The binder covered a stretch of β-sheet on a carbonic anhydrase from Escallonia, together with the adjoining helices and loops. This surface combined aliphatic and aromatic side chains with polar groups and accessible backbone.

The target sequence was: MHFLLLFCILGKFYSKYPDYYRELAERQSPKFLVVACSDSRVCPSNILNFRPGEAFMTRNIANMVPRFDQVRHTESGAVIEYAVTALEVEIIMVIGHSRCGGIQALMTQPDDGTTTLIVPALASKQLLDTEAHWESVNNSLVNLLTYPYVQHGVANKKLHLMGGYYDFTVGSFQLWGFNLGMKDLLHL

The starting minibinder, 65 residues long, was: MKILIDEPDFSIVEKDGKLIVTLKGPVFSLLKEFIYLFVENENSDYPNSNEELAERIAELFKKFL

The predicted pose of the binder on its target:
């Protein structure tokens, strides 16, 4: 009886979208990789109206992307590599947000030499939360361009980098394309 | 900073030659459509100017509203 009830509930969702989930069982083909903060108030699928299968996602403190490191394999690096080379995503979006605890911790770090596990970064506290979050998003986007397969995808117009800023306090989302010129790429 | 579109539910500004689109309310459901328009423009041999692209985006959002 319990298994029949569970099957009816799952069957109801499955029967509403039978071809969609059948195709997902065969493979996934997301067009997006989303890098977002772990903050519980940020839900990228709700913000961007993603259905299952539309976005590959990774989440961490302050939506950070490390620079490419061929010797030291990172979890973020593995996600980026799989998304770009295996799934062939077309868009990487880095989403920052208002009231990010990781950014706030960096801006309020004491001067007495104490440190945290959060990677320290000097941010302009006078430019308000919005400016600091844009800088954090753009820093992650710059670091994405240190990955050879990301550089290749962007250069061939098969991959596009975008920044986003979600302000849950007013219910707004800011969106911008991210592009570095050839001169800027040579200085990475 | 140059304001290209300023509506209650969305605005489009140009900063350093780049479009920044701000969305509120019901137009959130069109975020993916905007992203695809942006990608289409970036891939075009004859891309729209920022002003032309902003007008196309605004038409999409106004049609939705």
């Amino acid at each position: 009886m319990h298994f029949l009830l569970l099957f009816c509930i799952l069957g109801k969702f499955y029967s509403k979208y039978p071809d969609y989930y059948r195709e997902l069982a065969e493979r996934q083909s997301p067009k997006f990789l989303v890098v977002a903060c772990s903050d519980s108030r940020v839900c990228p699928s709700n913000i961007l109206n993603f259905r299952p299968g539309e976005a590959f996602m990774t989440r961490n403190i302050a939506n950070m992307v490390p620079r490419f490191d061929q010797v030291r394999h990172t979890e973020s690096g593995a996600v980026i590599e799989y998304a770009v080379t295996a799934l062939e995503v077309e868009i990487i979006m880095v989403i920052g947000h208002s009231r990010c605890g990781g950014i706030q911790a960096l801006m309020t770090q004491p001067d007495d030499g104490t440190t945290t596990l959060i990677v320290p970064a000097l941010a302009s506290k006078q430019l308000l939360d919005t400016e600091a979050h844009w800088e954090s998003v753009n820093n992650s986007l710059v670091n994405l361009l240190t990955y050879p397969y990301v550089q290749h995808g962007v250069a061939n117009k098969k991959l596009h980098l975008m920044g986003g800023y979600y302000d849950f306090t007013v219910g707004s989302f800011q969106l911008w394309g991210f592009n570095l010129g050839m001169k800027d790429l040579l200085h990475l | 900073m140059k304001i290209l579109i300023d509506e209650p539910d969305f605005s489009i500004v140009e900063k350093d030659g780049k479009l920044i689109v701000t969305l509120k309310g019901p137009v959130f459901s069109l975020l993916k459509e905007f992203i695809y328009l942006f990608v289409e423009n970036e891939n075009s041999d004859y891309p729209n100017s920022n002003e032309e692209l902003a007008e196309r985006i605004a038409e999409l959002f106004k049609k939705f509203l």

The binder's third strand paired with the target backbone at Phe173 and Leu175, while its first helix lay across the sheet. All structures and binding outcomes described here were computed predictions rather than measurements. Each design was made by mutating the current lead, initially the starting binder, which was replaced only when predicted binding improved.

With asparagine 43 mutated to leucine, the binder's predicted hold on the target was essentially unchanged. This first-helix residue gave up its hydrogen bond to target His160 and rested against target Lys157 instead. The nonpolar contact may have offset the lost polar one.

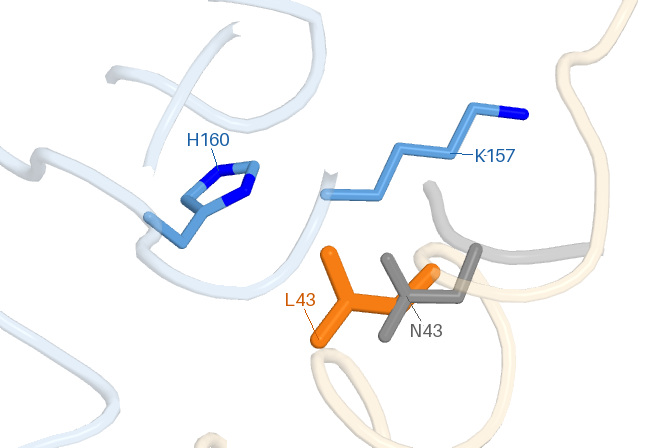
Asparagine 43 to leucine, with the old side chain in gray, the new one in orange, and target Lys157 and His160 in blue. Throughout, dashed lines are the polar contacts of just the one model drawn; the text goes by what most predictions agree on, which may be fewer bonds.

Predicted affinity for the glutamate 42 to lysine design stayed about the same. From the first helix, the glutamate had only grazed target Lys157, His160 and Asn179, whereas the lysine lay against His160 and hydrogen-bonded to Asn179. Binder Lys18 meanwhile lost its bond to the Asn179 backbone, possibly cancelling any gain.

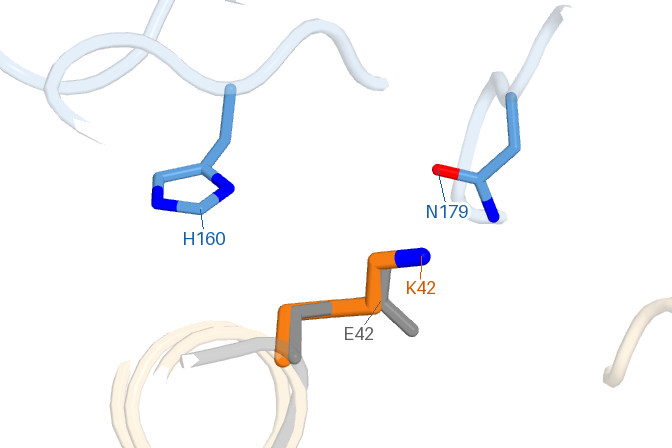
Glutamate 42 to lysine, with target His160 and Asn179.

When lysine 15, in the second strand, was changed to phenylalanine, modelled binding held steady. Both side chains lay against target Trp134, suggesting that an aromatic ring offered little beyond what the lysine's aliphatic stem already supplied.

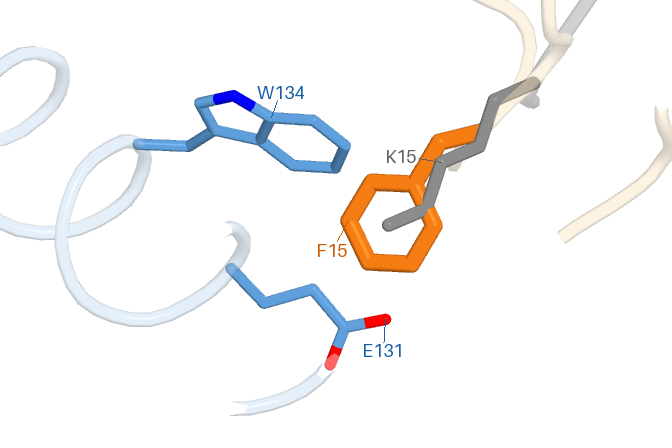
Lysine 15 to phenylalanine, with target Glu131 and Trp134.

With leucine 31 to lysine and isoleucine 35 to alanine, the computed hold loosened. In the first helix, Leu31 had nestled against target Ile47, Leu48 and Phe173, but the lysine found no stable partner. Ala35 still reached target Phe32 and Met162 but no longer Ile91, Met93 or Leu175. Both mutations withdrew hydrophobic contact, and either could have caused the decline.

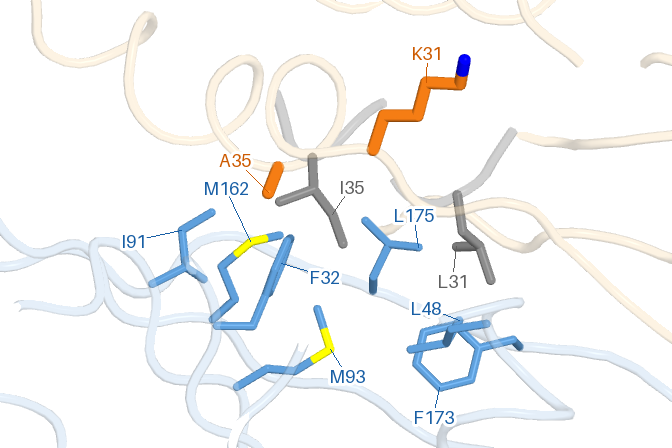
Leucine 31 to lysine and isoleucine 35 to alanine, with target Phe32, Leu48, Ile91, Met93, Met162, Phe173 and Leu175.

For serine 44 to glycine, predicted affinity remained much as before. This loop position only brushed target Lys157 with either residue, so the serine hydroxyl appeared to contribute little to the interface.

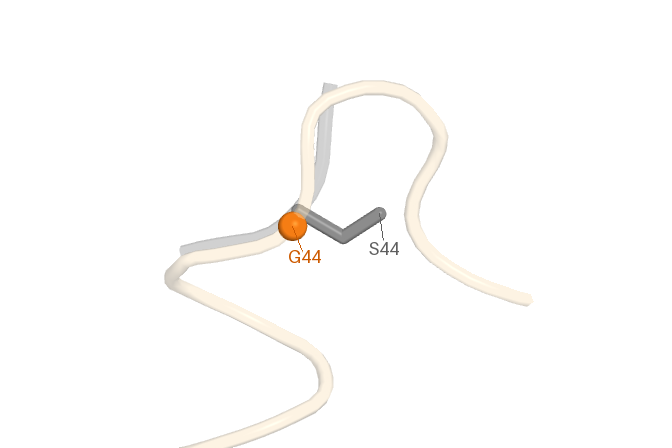
Serine 44 to glycine, with no target residue near enough to draw.

With leucine 31 mutated to arginine, predicted binding weakened. The contacts with target Ile47, Leu48 and Phe173 disappeared, and the binder settled differently: its Leu30 met target Phe32 and Leu48, while its Lys32 lost a hydrogen bond to the backbone of target Asn49. Like lysine, arginine was probably unsuited to this patch because burying a charge among nonpolar groups is costly.

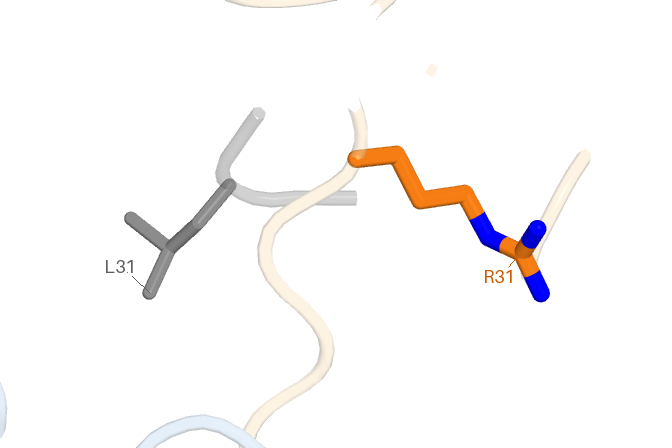
Leucine 31 to arginine, with the old binder superimposed on the new pose.

Changing leucine 23 to lysine loosened the modelled hold. This third-strand residue kept its backbone hydrogen bond with target Phe173, but binder Lys24 parted from target Ser172 and binder Phe28 from target Tyr166. Those contacts had also vanished in the Leu43 design without penalty, so they did not readily explain the result. A charge may instead have disturbed the strand's own packing.

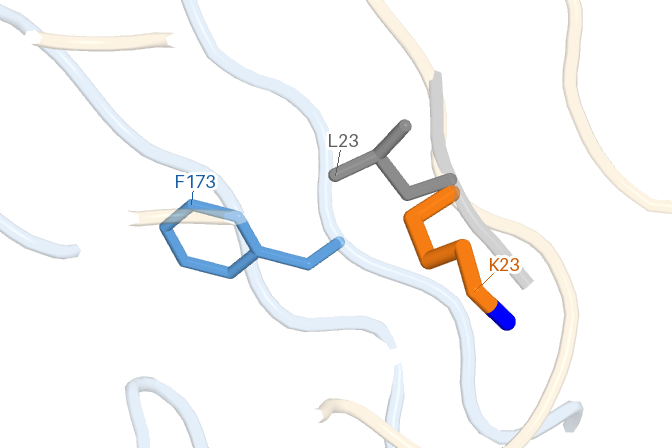
Leucine 23 to lysine, with target Phe173.

The design combining lysine 15 to asparagine with phenylalanine 34 to tyrosine had about the same predicted affinity as the current lead. The shorter Asn15 scarcely reached target Trp134, which binder Met1 now contacted. In the first helix, Tyr34 leaned on target Leu175 as the phenylalanine had, so the added hydroxyl seemed to be accommodated.

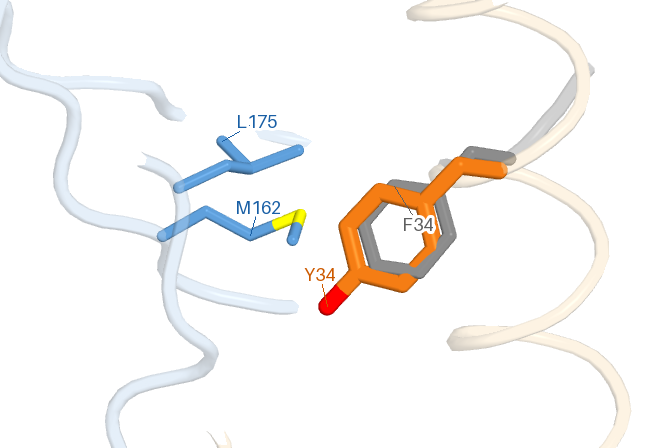
Phenylalanine 34 to tyrosine, with target Met162 and Leu175.

With valine 39 to isoleucine, computed binding held steady. Either branched side chain reached from the first helix to target Ile91 and His160. The extra carbon found no new partner, and binder Tyr36 lost touch with Ile91.

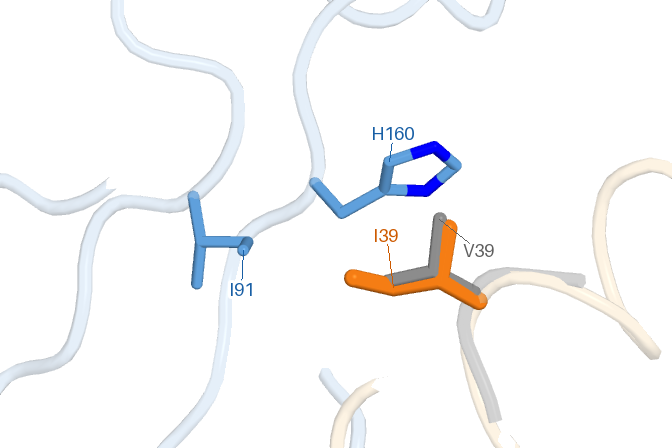
Valine 39 to isoleucine, with target Ile91 and His160.

Changing leucine 23 to isoleucine tightened the predicted hold, and this design became the current lead. The backbone bond to target Phe173 persisted, while binder Ile20 gained contact with target Gln174, binder Phe28 reached target Gly171, and binder Glu42 hydrogen-bonded to target Asn179. β-Branched residues favor extended conformations, so isoleucine may have steadied the pairing strand, although each new contact had also appeared in designs that brought no gain.

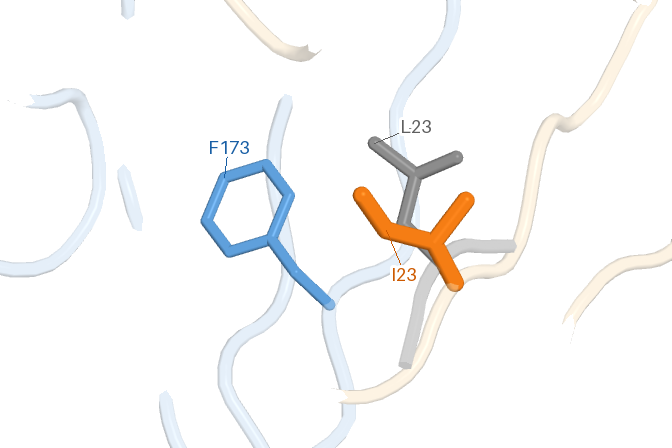
Leucine 23 to isoleucine, with target Phe173.

Predicted affinity for the phenylalanine 28 to methionine design went up, making it the current lead, with Ile23 retained. Early in the first helix, the ring had pressed against target Tyr166, Gly171, Ser172 and Phe173, whereas methionine only skimmed target Ile47, Gly171 and Phe173. These lighter contacts did not explain the gain, though a flexible side chain may have fitted more easily beside the paired strands.

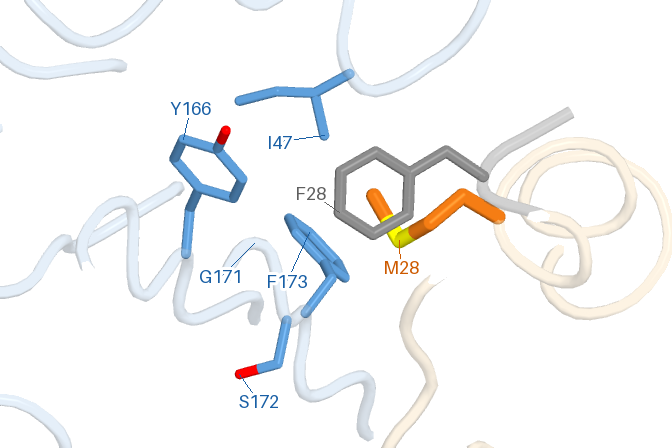
Phenylalanine 28 to methionine, with target Ile47, Tyr166, Gly171, Ser172 and Phe173.

With lysine 24 to phenylalanine and glutamate 42 to alanine, modelled binding weakened. Position 24, in the third strand, stayed against target Ser172, while position 42 exchanged a hydrogen bond to target His160 for contact with target Leu180. Losing that bond was a plausible cause, but its effect could not be separated from that of the new ring.

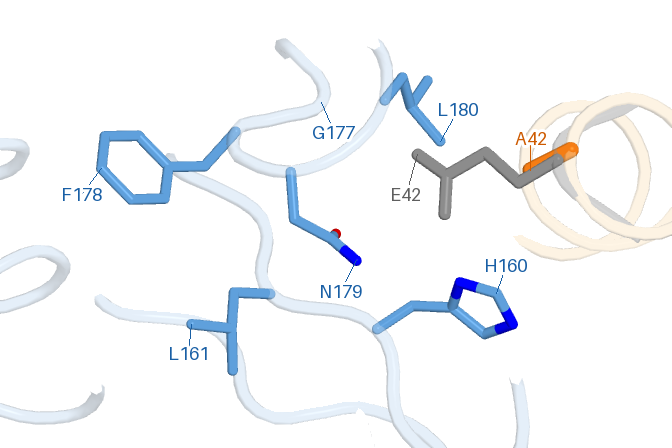
Glutamate 42 to alanine, with target His160, Leu161, Gly177, Phe178, Asn179 and Leu180.

When asparagine 43 was mutated to aspartate, the computed hold slackened. The hydrogen bond to target His160 was lost with nothing in its place, and along the same helix Leu31, Ile35 and Phe38 drew away from target Ile47, Met93 and Met162, respectively. Because leucine had been tolerated here in the starting binder, the negative charge was a likelier cause than the missing bond alone.

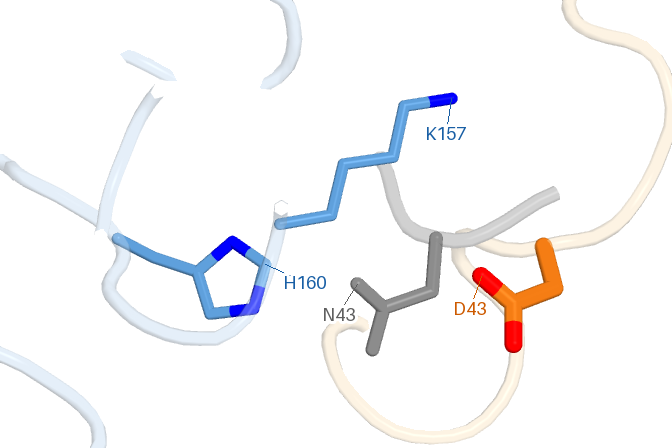
Asparagine 43 to aspartate, with target Lys157 and His160.

For leucine 19 to lysine together with tyrosine 36 to phenylalanine, predicted affinity went down. Position 19, in the third strand, remained in glancing contact with target Leu175 and Trp176. In the first helix, Phe36 kept target Phe32 and Ile91 and added Lys31. Elsewhere, binder Lys15 left target Trp134 and binder Leu31 left target Ile47, hinting at a shift that could not be assigned to either mutation.

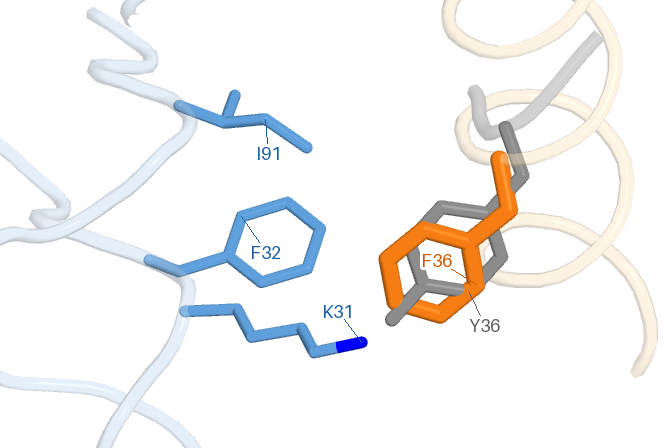
Tyrosine 36 to phenylalanine, with target Lys31, Phe32 and Ile91.

With isoleucine 23 returned to leucine and leucine 53 changed to glutamine, predicted binding improved, and both mutations joined Met28 in the current lead. Position 23 kept its backbone bond to target Phe173, and position 53, in the second helix, had no lasting target contact before or after. The backbone pairing nevertheless lengthened as binder Gly25 bonded to target Gly171, while binder Lys24 and Met28 met target Val170 and Ser172, respectively. Isoleucine had been preferred alongside Phe28, so either that preference depended on its neighbors or Gln53 indirectly outweighed it.

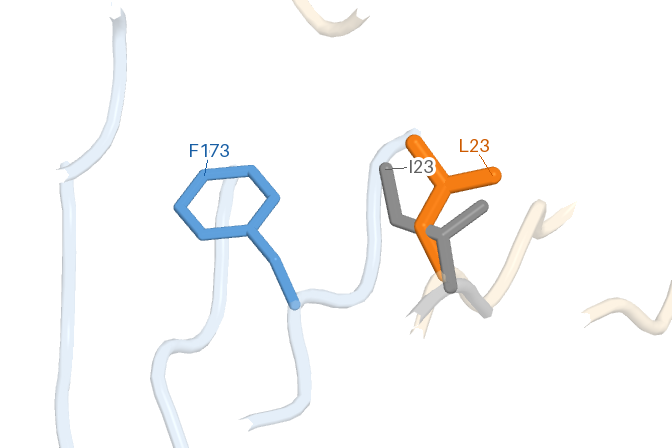
Isoleucine 23 to leucine, with target Phe173.

Mutating proline 8 to glutamate and proline 26 to aspartate left the modelled hold about the same. Position 8 lay in a loop and position 26 at the start of the first helix. Neither engaged the target consistently in either form, which probably explained why the added charges mattered little.

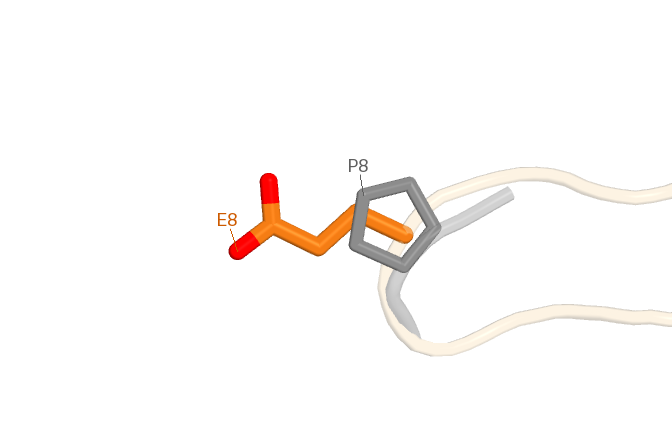
Proline 8 to glutamate, with no target residue near enough to draw.

Predicted affinity for the design with aspartate 45 to phenylalanine and proline 47 to lysine fell. Neither loop position had a stable target partner before or after, yet binder Gly25 lost its bond to target Gly171, and binder Lys24 and Leu31 separated from target Val170 and Ile47. The altered loop may have changed how the whole binder was seated.

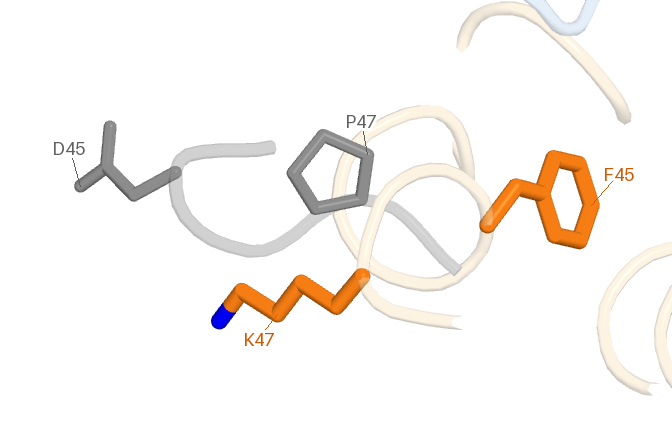
Aspartate 45 to phenylalanine and proline 47 to lysine, with the old binder superimposed on the new pose.

With glycine 25 to glutamate and serine 29 to proline, computed binding weakened sharply. In the turn between strand and helix, Glu25 merely grazed target Gly171, to which glycine had formed a backbone bond. Pro29 lost the serine's faint contact with target Asn49, binder Lys24 left target Val170 and Ser172, and binder Met28 also left Ser172. Glycine permits unusual backbone angles and proline can distort a helix, so either mutation could have deformed this junction.

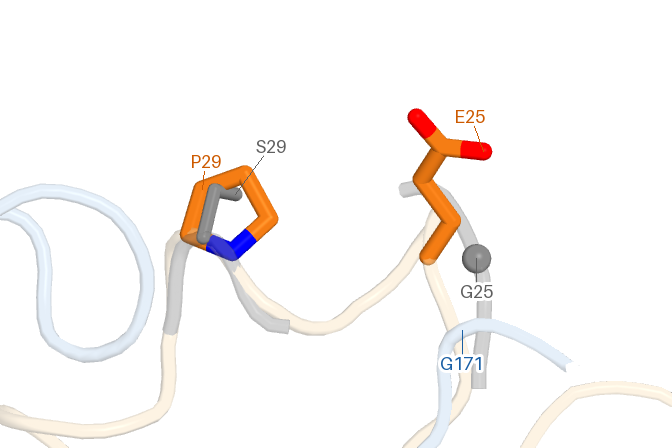
Glycine 25 to glutamate and serine 29 to proline, with target Gly171.

The best design overall differed from the start by phenylalanine 28 to methionine and leucine 53 to glutamine, position 23 having reverted to leucine. It was predicted to bind far better than the starting binder, and its interface was modelled with confidence.

Its sequence was: MKILIDEPDFSIVEKDGKLIVTLKGPVMSLLKEFIYLFVENENSDYPNSNEEQAERIAELFKKFL

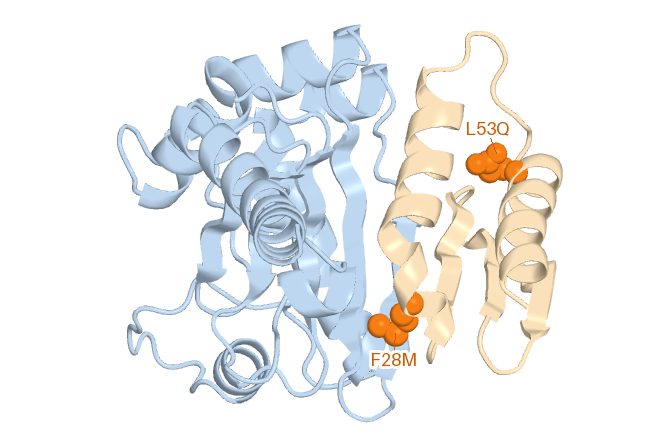
The whole final complex, with the target in pale blue, the binder in pale orange, and the side chains that differ from the start as orange spheres.

Against this target, the predictions favored a binder whose backbone at Val21, Leu23 and Gly25 paired with target Leu175, Phe173 and Gly171, with an aliphatic side chain at position 23 and methionine rather than phenylalanine at 28. Beside that strand, they favored a hydrophobic helix face: Leu31 against target Ile47, Leu48 and Phe173, and Ile35, Tyr36, Phe38 and Val39 over the sheet around target Phe32, Ile91 and Met162. Polar binder residues bordered this face, with Lys32 forming a salt bridge to target Glu54, and Glu42 and Asn43 hydrogen-bonding to target His160, although the latter two tolerated some substitution. The predictions argued against positive charge at binder positions 23 and 31 and negative charge at 43. Less certainly, because the mutations came in pairs, they also disfavored shrinking Ile35, remodelling the loop at positions 45 and 47, and disturbing the glycine turn and helix start that joined the two binding elements.